Engineer: The target is a VHS domain-containing protein from Astyanax mexicanus, with this sequence: MEFLIGNPFSTPVGQRIEYATSSSLPSEDWGLNMEICDIVNETEEGPKDAVRAIKKRIVGNRNFREVMFALTVSSFLYSLHSS

The starting binder is this nanobody: DVQLVESGGGVVQPGGSLRLSCVASGYTGSFLVAGWYRQAPGKEREKVAHINYDGGTEYADSAKGRFTISRDESKNTVYLQMNSLRPEDTAAYYCRAALYGVVTSYWGQGTLVTVSS

Predicted starting complex, target first:
Amino acid sequence: MEFLIGNPFSTPVGQRIEYATSSSLPSEDWGLNMEICDIVNETEEGPKDAVRAIKKRIVGNRNFREVMFALTVSSFLYSLHSS
Amino acid sequence: DVQLVESGGGVVQPGGSLRLSCVASGYTGSFLVAGWYRQAPGKEREKVAHINYDGGTEYADSAKGRFTISRDESKNTVYLQMNSLRPEDTAAYYCRAALYGVVTSYWGQGTLVTVSS
């Protein structure tokens, strides 16, 4: 249940983050990670939407593969925005 | 003024080899992730290979065992070594990359590879 902002996976970037962090992936999907980068930059809400989706995958989640992939996505996006 | 510049395409006989290069012009940092895609006439663009900042690689099934992605950090360049080329490898090959400190990804303009007997 999303209390204030709806389902974080229902936004354009959130949907890609859900796919890129699925435990069914054999390994990190760097093509999806680059698509996430592009979608984040398409709207002013993109960065905020990405943070919400990443947090949903990490906070309180016992599926370690989902958490690991989400940390990779987070690290990737951080590296793009660090000067 | 950052751009990806591909080179190394050309016409080759089946069984031949080509080495594609992609350089990040106007950028002095490092690749975070880089890769090669291809688009054959009448087909959709498809992933060929990726290499990430720690050297991890990923290949499409059609490329495994024949193609090798690598990078030269000193030249800010990514390579695709293509061996045992087949007519079905004929395509425009595009470099795609994410760069440290740059918020968007980039595509190159493409280099043509033709494999014909």

Where do they meet?

Analyst: At a mostly helical site. With each chain numbered sequentially, not by an antibody scheme, the binder's V33, H50 and N52 gather around target W30, while its L32 rests against target F76, S79 and L80. In CDR3, R96 forms a salt bridge with target D38, and the loop's backbone hydrogen-bonds to target D38, N41, S79 and L80. All structures and binding effects here are computed predictions, not measurements.

Engineer: What does L99F do in CDR3?

Analyst: It is predicted to bind more weakly than the parent, meaning the best design so far. Leucine only grazes target L80, yet with phenylalanine the binder cannot be placed reliably. The change is dropped.

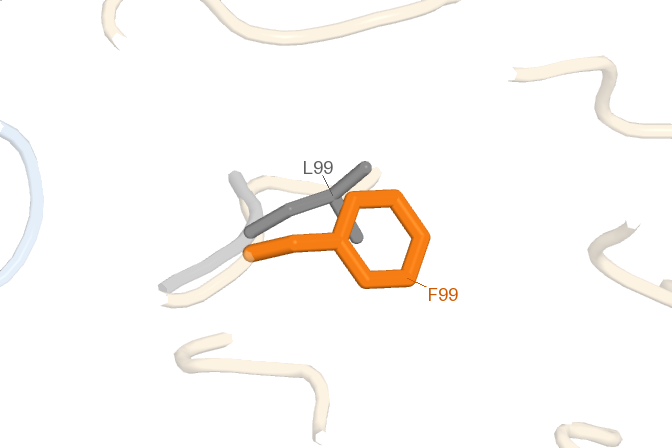
L99F, with no target residue near enough to draw; close-ups show the old side chain in gray, the new in orange and target residues in blue. Here and below, any dashes link polar atoms that lie close in one sampled model; the description keeps to bonds found in a majority of the models.

Engineer: And L99A, a smaller side chain there?

Analyst: Predicted affinity falls again, so leucine stays. This pose is also uncertain, and leucine's marginal contact with target L80 does not explain the loss.

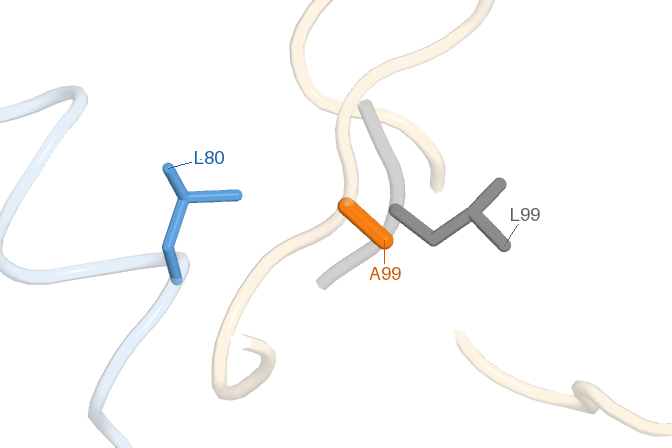
L99A laid onto the parent's pose, beside target L80.

Engineer: What about V103G, further along CDR3?

Analyst: The modelled interaction gets stronger, and this variant becomes the parent. Valine's packing against target N41 and H81 goes, but the backbone hydrogen bond to N41 survives and another forms with the backbone of target L80. Binder G101 gains backbone bonds to target L80 and S82, while binder S105 loses its backbone bond to target D38. Having no side chain, glycine may let the loop lie closer to the target's main chain.

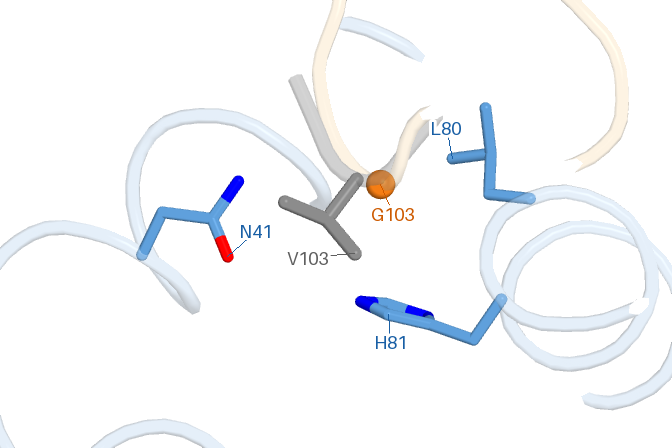
V103G with target N41, L80 and H81.

Engineer: How do R96T and L99T fare together?

Analyst: They are predicted to be very harmful, and neither is kept. Threonine cannot reproduce arginine's salt bridge to target D38, but no dependable pose emerges, and the two changes cannot be separated here.

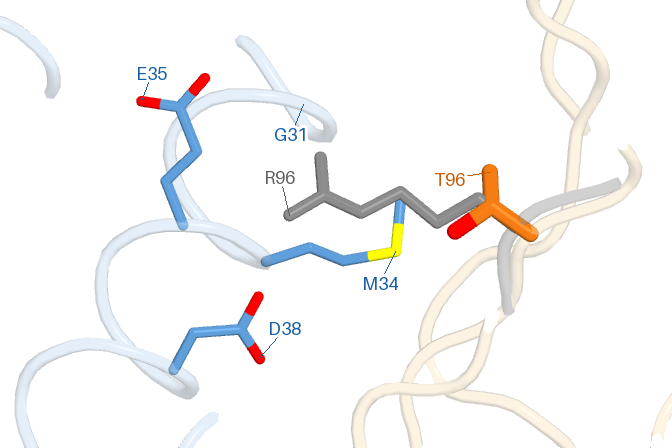
R96T laid onto the parent's pose, near target G31, M34, E35 and D38.

Engineer: What happens with Y100I in CDR3?

Analyst: It underperforms in silico, so tyrosine remains. The ring lies against target S79, whereas isoleucine only brushes target S79, L80 and S82. A flat ring probably fits this surface better than a branched chain.

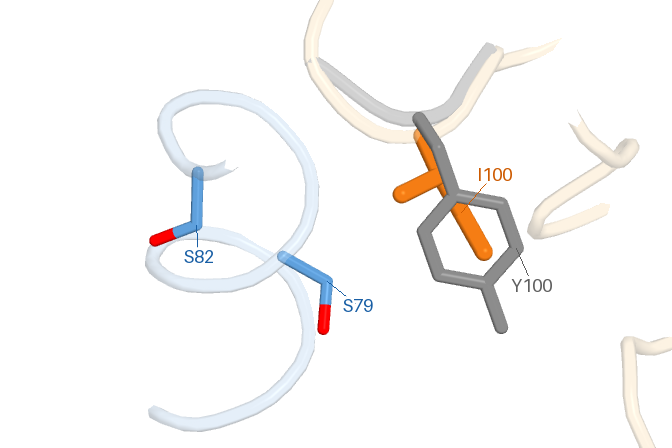
Y100I with target S79 and S82.

Engineer: And Y53N in CDR2?

Analyst: Predicted affinity is about the same, and the parent stands. Tyrosine skims target W30 and asparagine makes no lasting contact, suggesting that this ring contributes little.

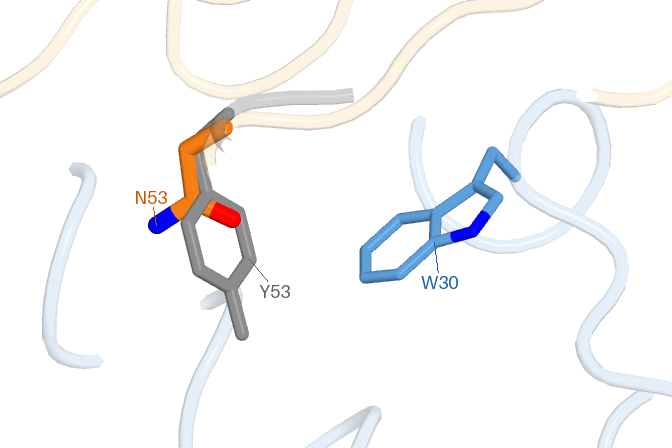
Y53N beside target W30.

Engineer: What does the charge reversal R96E do?

Analyst: The modelled interaction gets much weaker, so arginine is retained. It leans on target M34 and pairs with target D38, while the glutamate variant has no trustworthy pose. The likely cause is replacing a salt bridge with repulsion between acids.

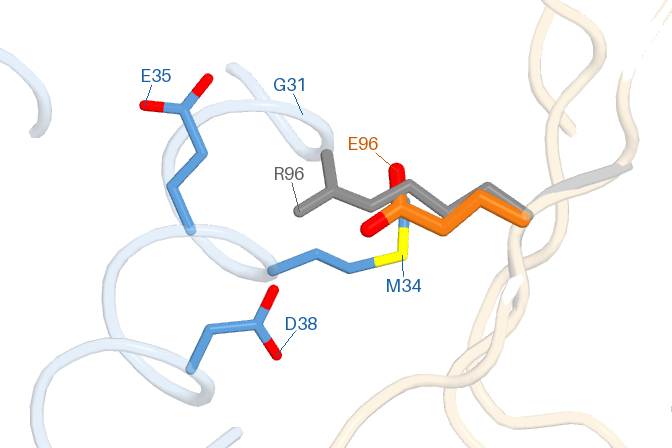
R96E laid onto the parent's pose, near target G31, M34, E35 and D38.

Engineer: How about V102K in CDR3?

Analyst: This variant is predicted to bind more tightly and becomes the parent, carrying V103G too. Valine and lysine make the same backbone hydrogen bond with target L80, so the contacts leave the gain unexplained.

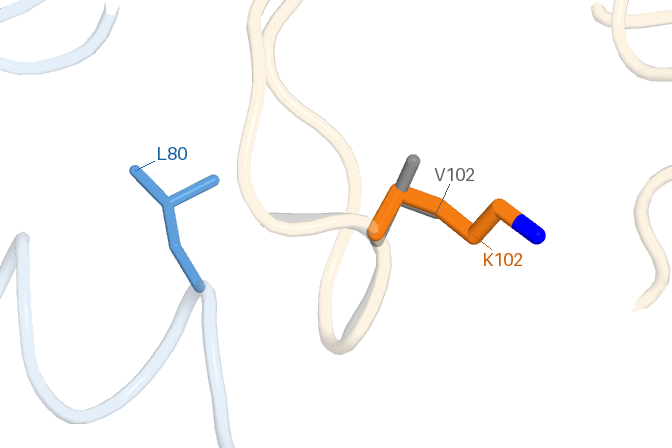
V102K beside target L80.

Engineer: What comes of E58R in CDR2?

Analyst: It performs about like the parent in silico and is not adopted. Glutamate sits near the like charge of target D29. Arginine makes a salt bridge there and hydrogen-bonds to target S27 and E28, and binder K47 also pairs with D29, though binder H50 loses contact with target M34. Better charge matching along this target loop apparently brings no net benefit.

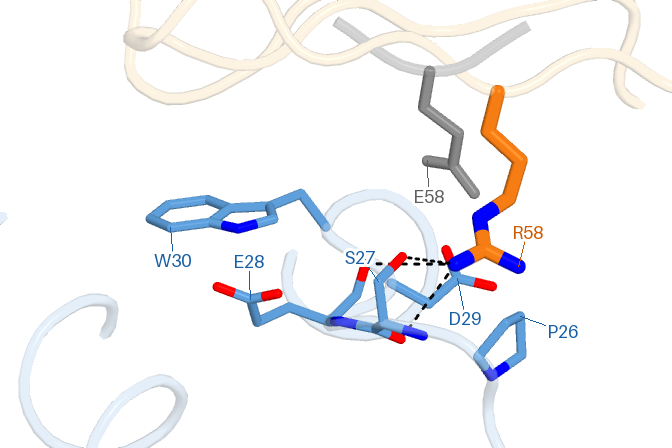
E58R with target P26, S27, E28, D29 and W30.

Engineer: And Y100D with G101L in CDR3?

Analyst: Predicted affinity falls sharply, and both are discarded. In the parent, tyrosine rests on target S79 and glycine bonds to the backbone of target S79, L80 and S82. The variant cannot be placed with confidence. Losing the ring, crowding those backbone bonds, or both could be responsible.

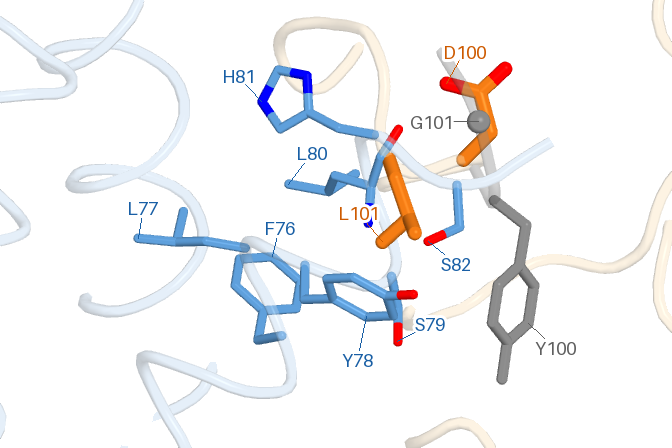
G101L and Y100D laid onto the parent's pose, with target residues F76 through S82.

Engineer: What about N52E in CDR2 with T104R in CDR3?

Analyst: The pair is predicted to be harmless but no help, so the parent is unchanged. Glutamate keeps asparagine's contact with target W30 and adds a hydrogen bond to it, but approaches the negative target E28. Arginine, like threonine, only skirts target C37, D38, N41 and L80. The effects may be small or may cancel.

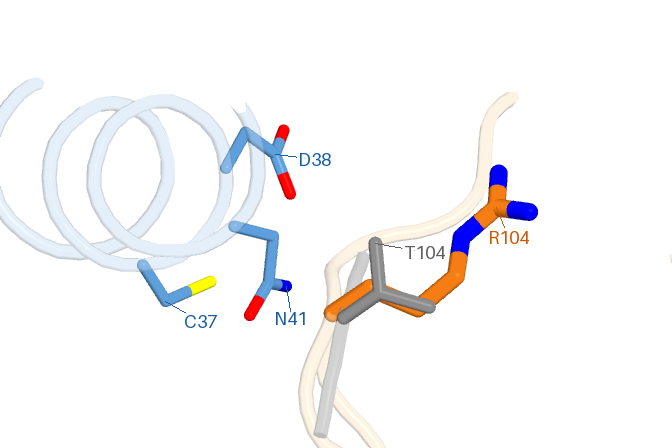
T104R with target C37, D38 and N41.

Engineer: How does A98T with G103V turn out?

Analyst: The modelled interaction weakens, and neither CDR3 change is carried forward. Threonine keeps alanine's contacts with target M34 and F76 and adds L80. Valine again meets target N41 and H81 but loses the backbone bond to L80, and binder G101 loses its bond to target S79. That fits the earlier preference for glycine, although threonine's share is unknown.

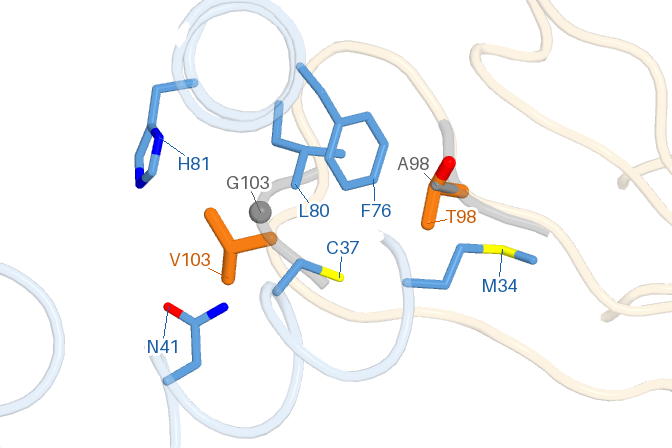
G103V and A98T with target M34, C37, N41, F76, L80 and H81.

Engineer: What does H50F do in CDR2?

Analyst: Predicted binding is essentially level, so histidine stays. Both rings sit against target W30 and M34, and phenylalanine also reaches target G31. Histidine's polar atoms therefore seem dispensable.

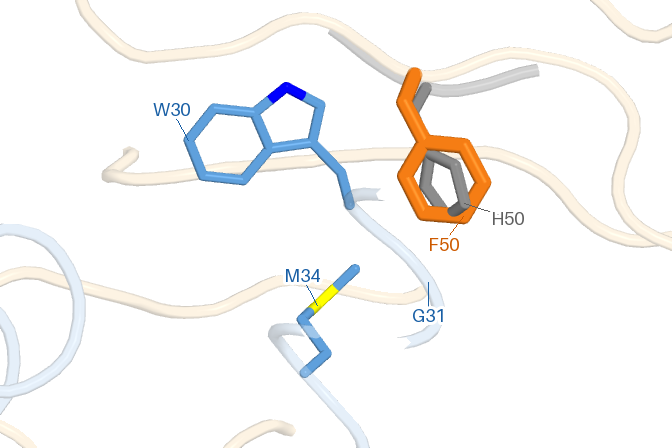
H50F with target W30, G31 and M34.

Engineer: And H50W with R96N?

Analyst: That variant is predicted to bind far more weakly and is set aside. Its pose is unresolved. Asparagine lacks the charge to pair with target D38, and tryptophan might crowd target W30 and M34. The loss resembles those of other variants lacking binder R96, but tryptophan may contribute.

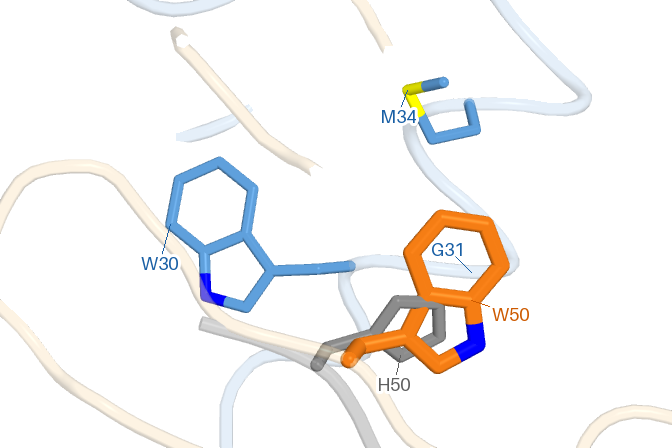
H50W with target W30, G31 and M34.

Engineer: What about a polar residue in CDR3, L99N?

Analyst: It underperforms badly in silico, with no reliable pose, and leucine is kept. Larger, smaller and polar replacements all do worse, despite leucine's faint contact with target L80. One inference is that leucine supports the shape of CDR3 itself.

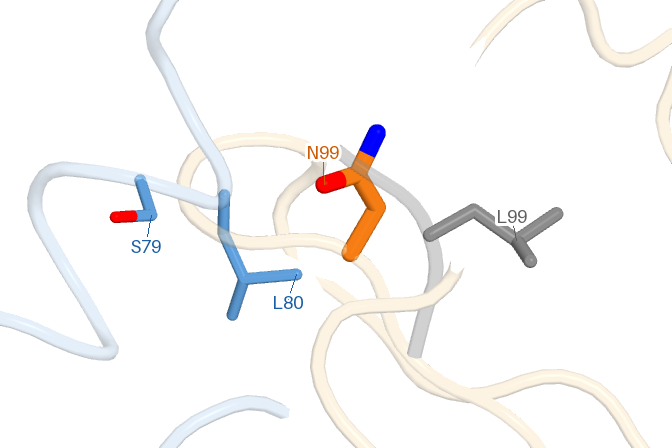
L99N laid onto the parent's pose, near target S79 and L80.

Engineer: What happens with L32I in CDR1 and T104R in CDR3?

Analyst: Predicted affinity rises greatly, making this the parent. Isoleucine covers target F76, S79 and L80 as leucine does, and arginine keeps threonine's glancing contacts with target C37, D38, N41 and L80. Binder V33 even loses contact with target F76, so the contacts do not account for the gain. T104R also appears in the neutral pair with N52E, but neither it nor L32I is seen alone, so the credit belongs to the combination.

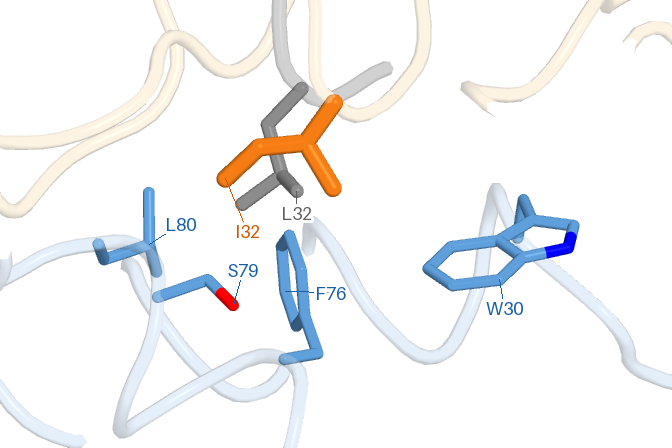
L32I with target W30, F76, S79 and L80.

Engineer: And Y100R in CDR3?

Analyst: The change is predicted to be harmful, so tyrosine stays. Arginine still lies against target S79 and adds a hydrogen bond to it, which makes the loss hard to read from contacts. Together with Y100I, it suggests that the aromatic ring suits this position.

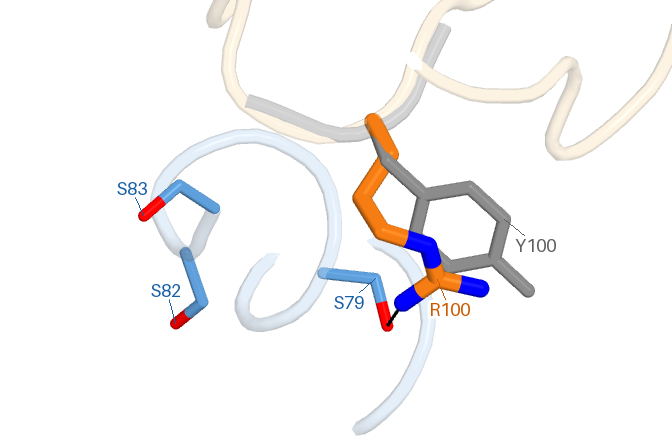
Y100R with target S79, S82 and S83.

Engineer: Which design comes out best overall?

Analyst: The one carrying L32I, V102K, V103G and T104R. It has a confidently modelled interface and is predicted to bind far more tightly than the start. Its sequence is: DVQLVESGGGVVQPGGSLRLSCVASGYTGSFIVAGWYRQAPGKEREKVAHINYDGGTEYADSAKGRFTISRDESKNTVYLQMNSLRPEDTAAYYCRAALYGKGRSYWGQGTLVTVSS

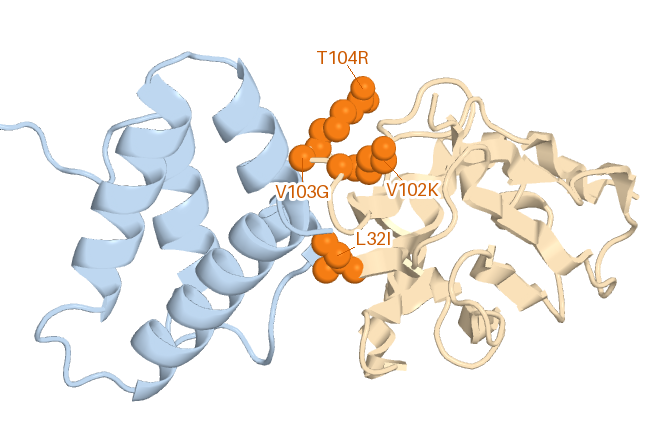
The whole final complex, with the target in pale blue, the binder in pale orange and side chains that differ from the start as orange spheres.

Engineer: So what does this target want from a binder?

Analyst: The predictions favor arginine at binder position 96, against target M34 and D38, and a CDR3 backbone that can bond to target N41, S79, L80 and S82. That loop does best with leucine at 99, tyrosine at 100, lysine at 102 and glycine at 103, and probably glycine at 101. They also favor isoleucine at 32 combined with arginine at 104. In the best design, the nonpolar binder residues I32, V33 and A98 cover target W30, M34, F76 and L80, and either histidine or phenylalanine appears to serve at binder position 50.

The predictions argue against replacing binder R96, L99 or Y100, or adding bulk at the glycines that follow the target's backbone. Extra polar contacts from CDR2 around target S27 to W30 bring no clear predicted gain, so a new hydrogen bond or salt bridge is not enough reason to keep a change.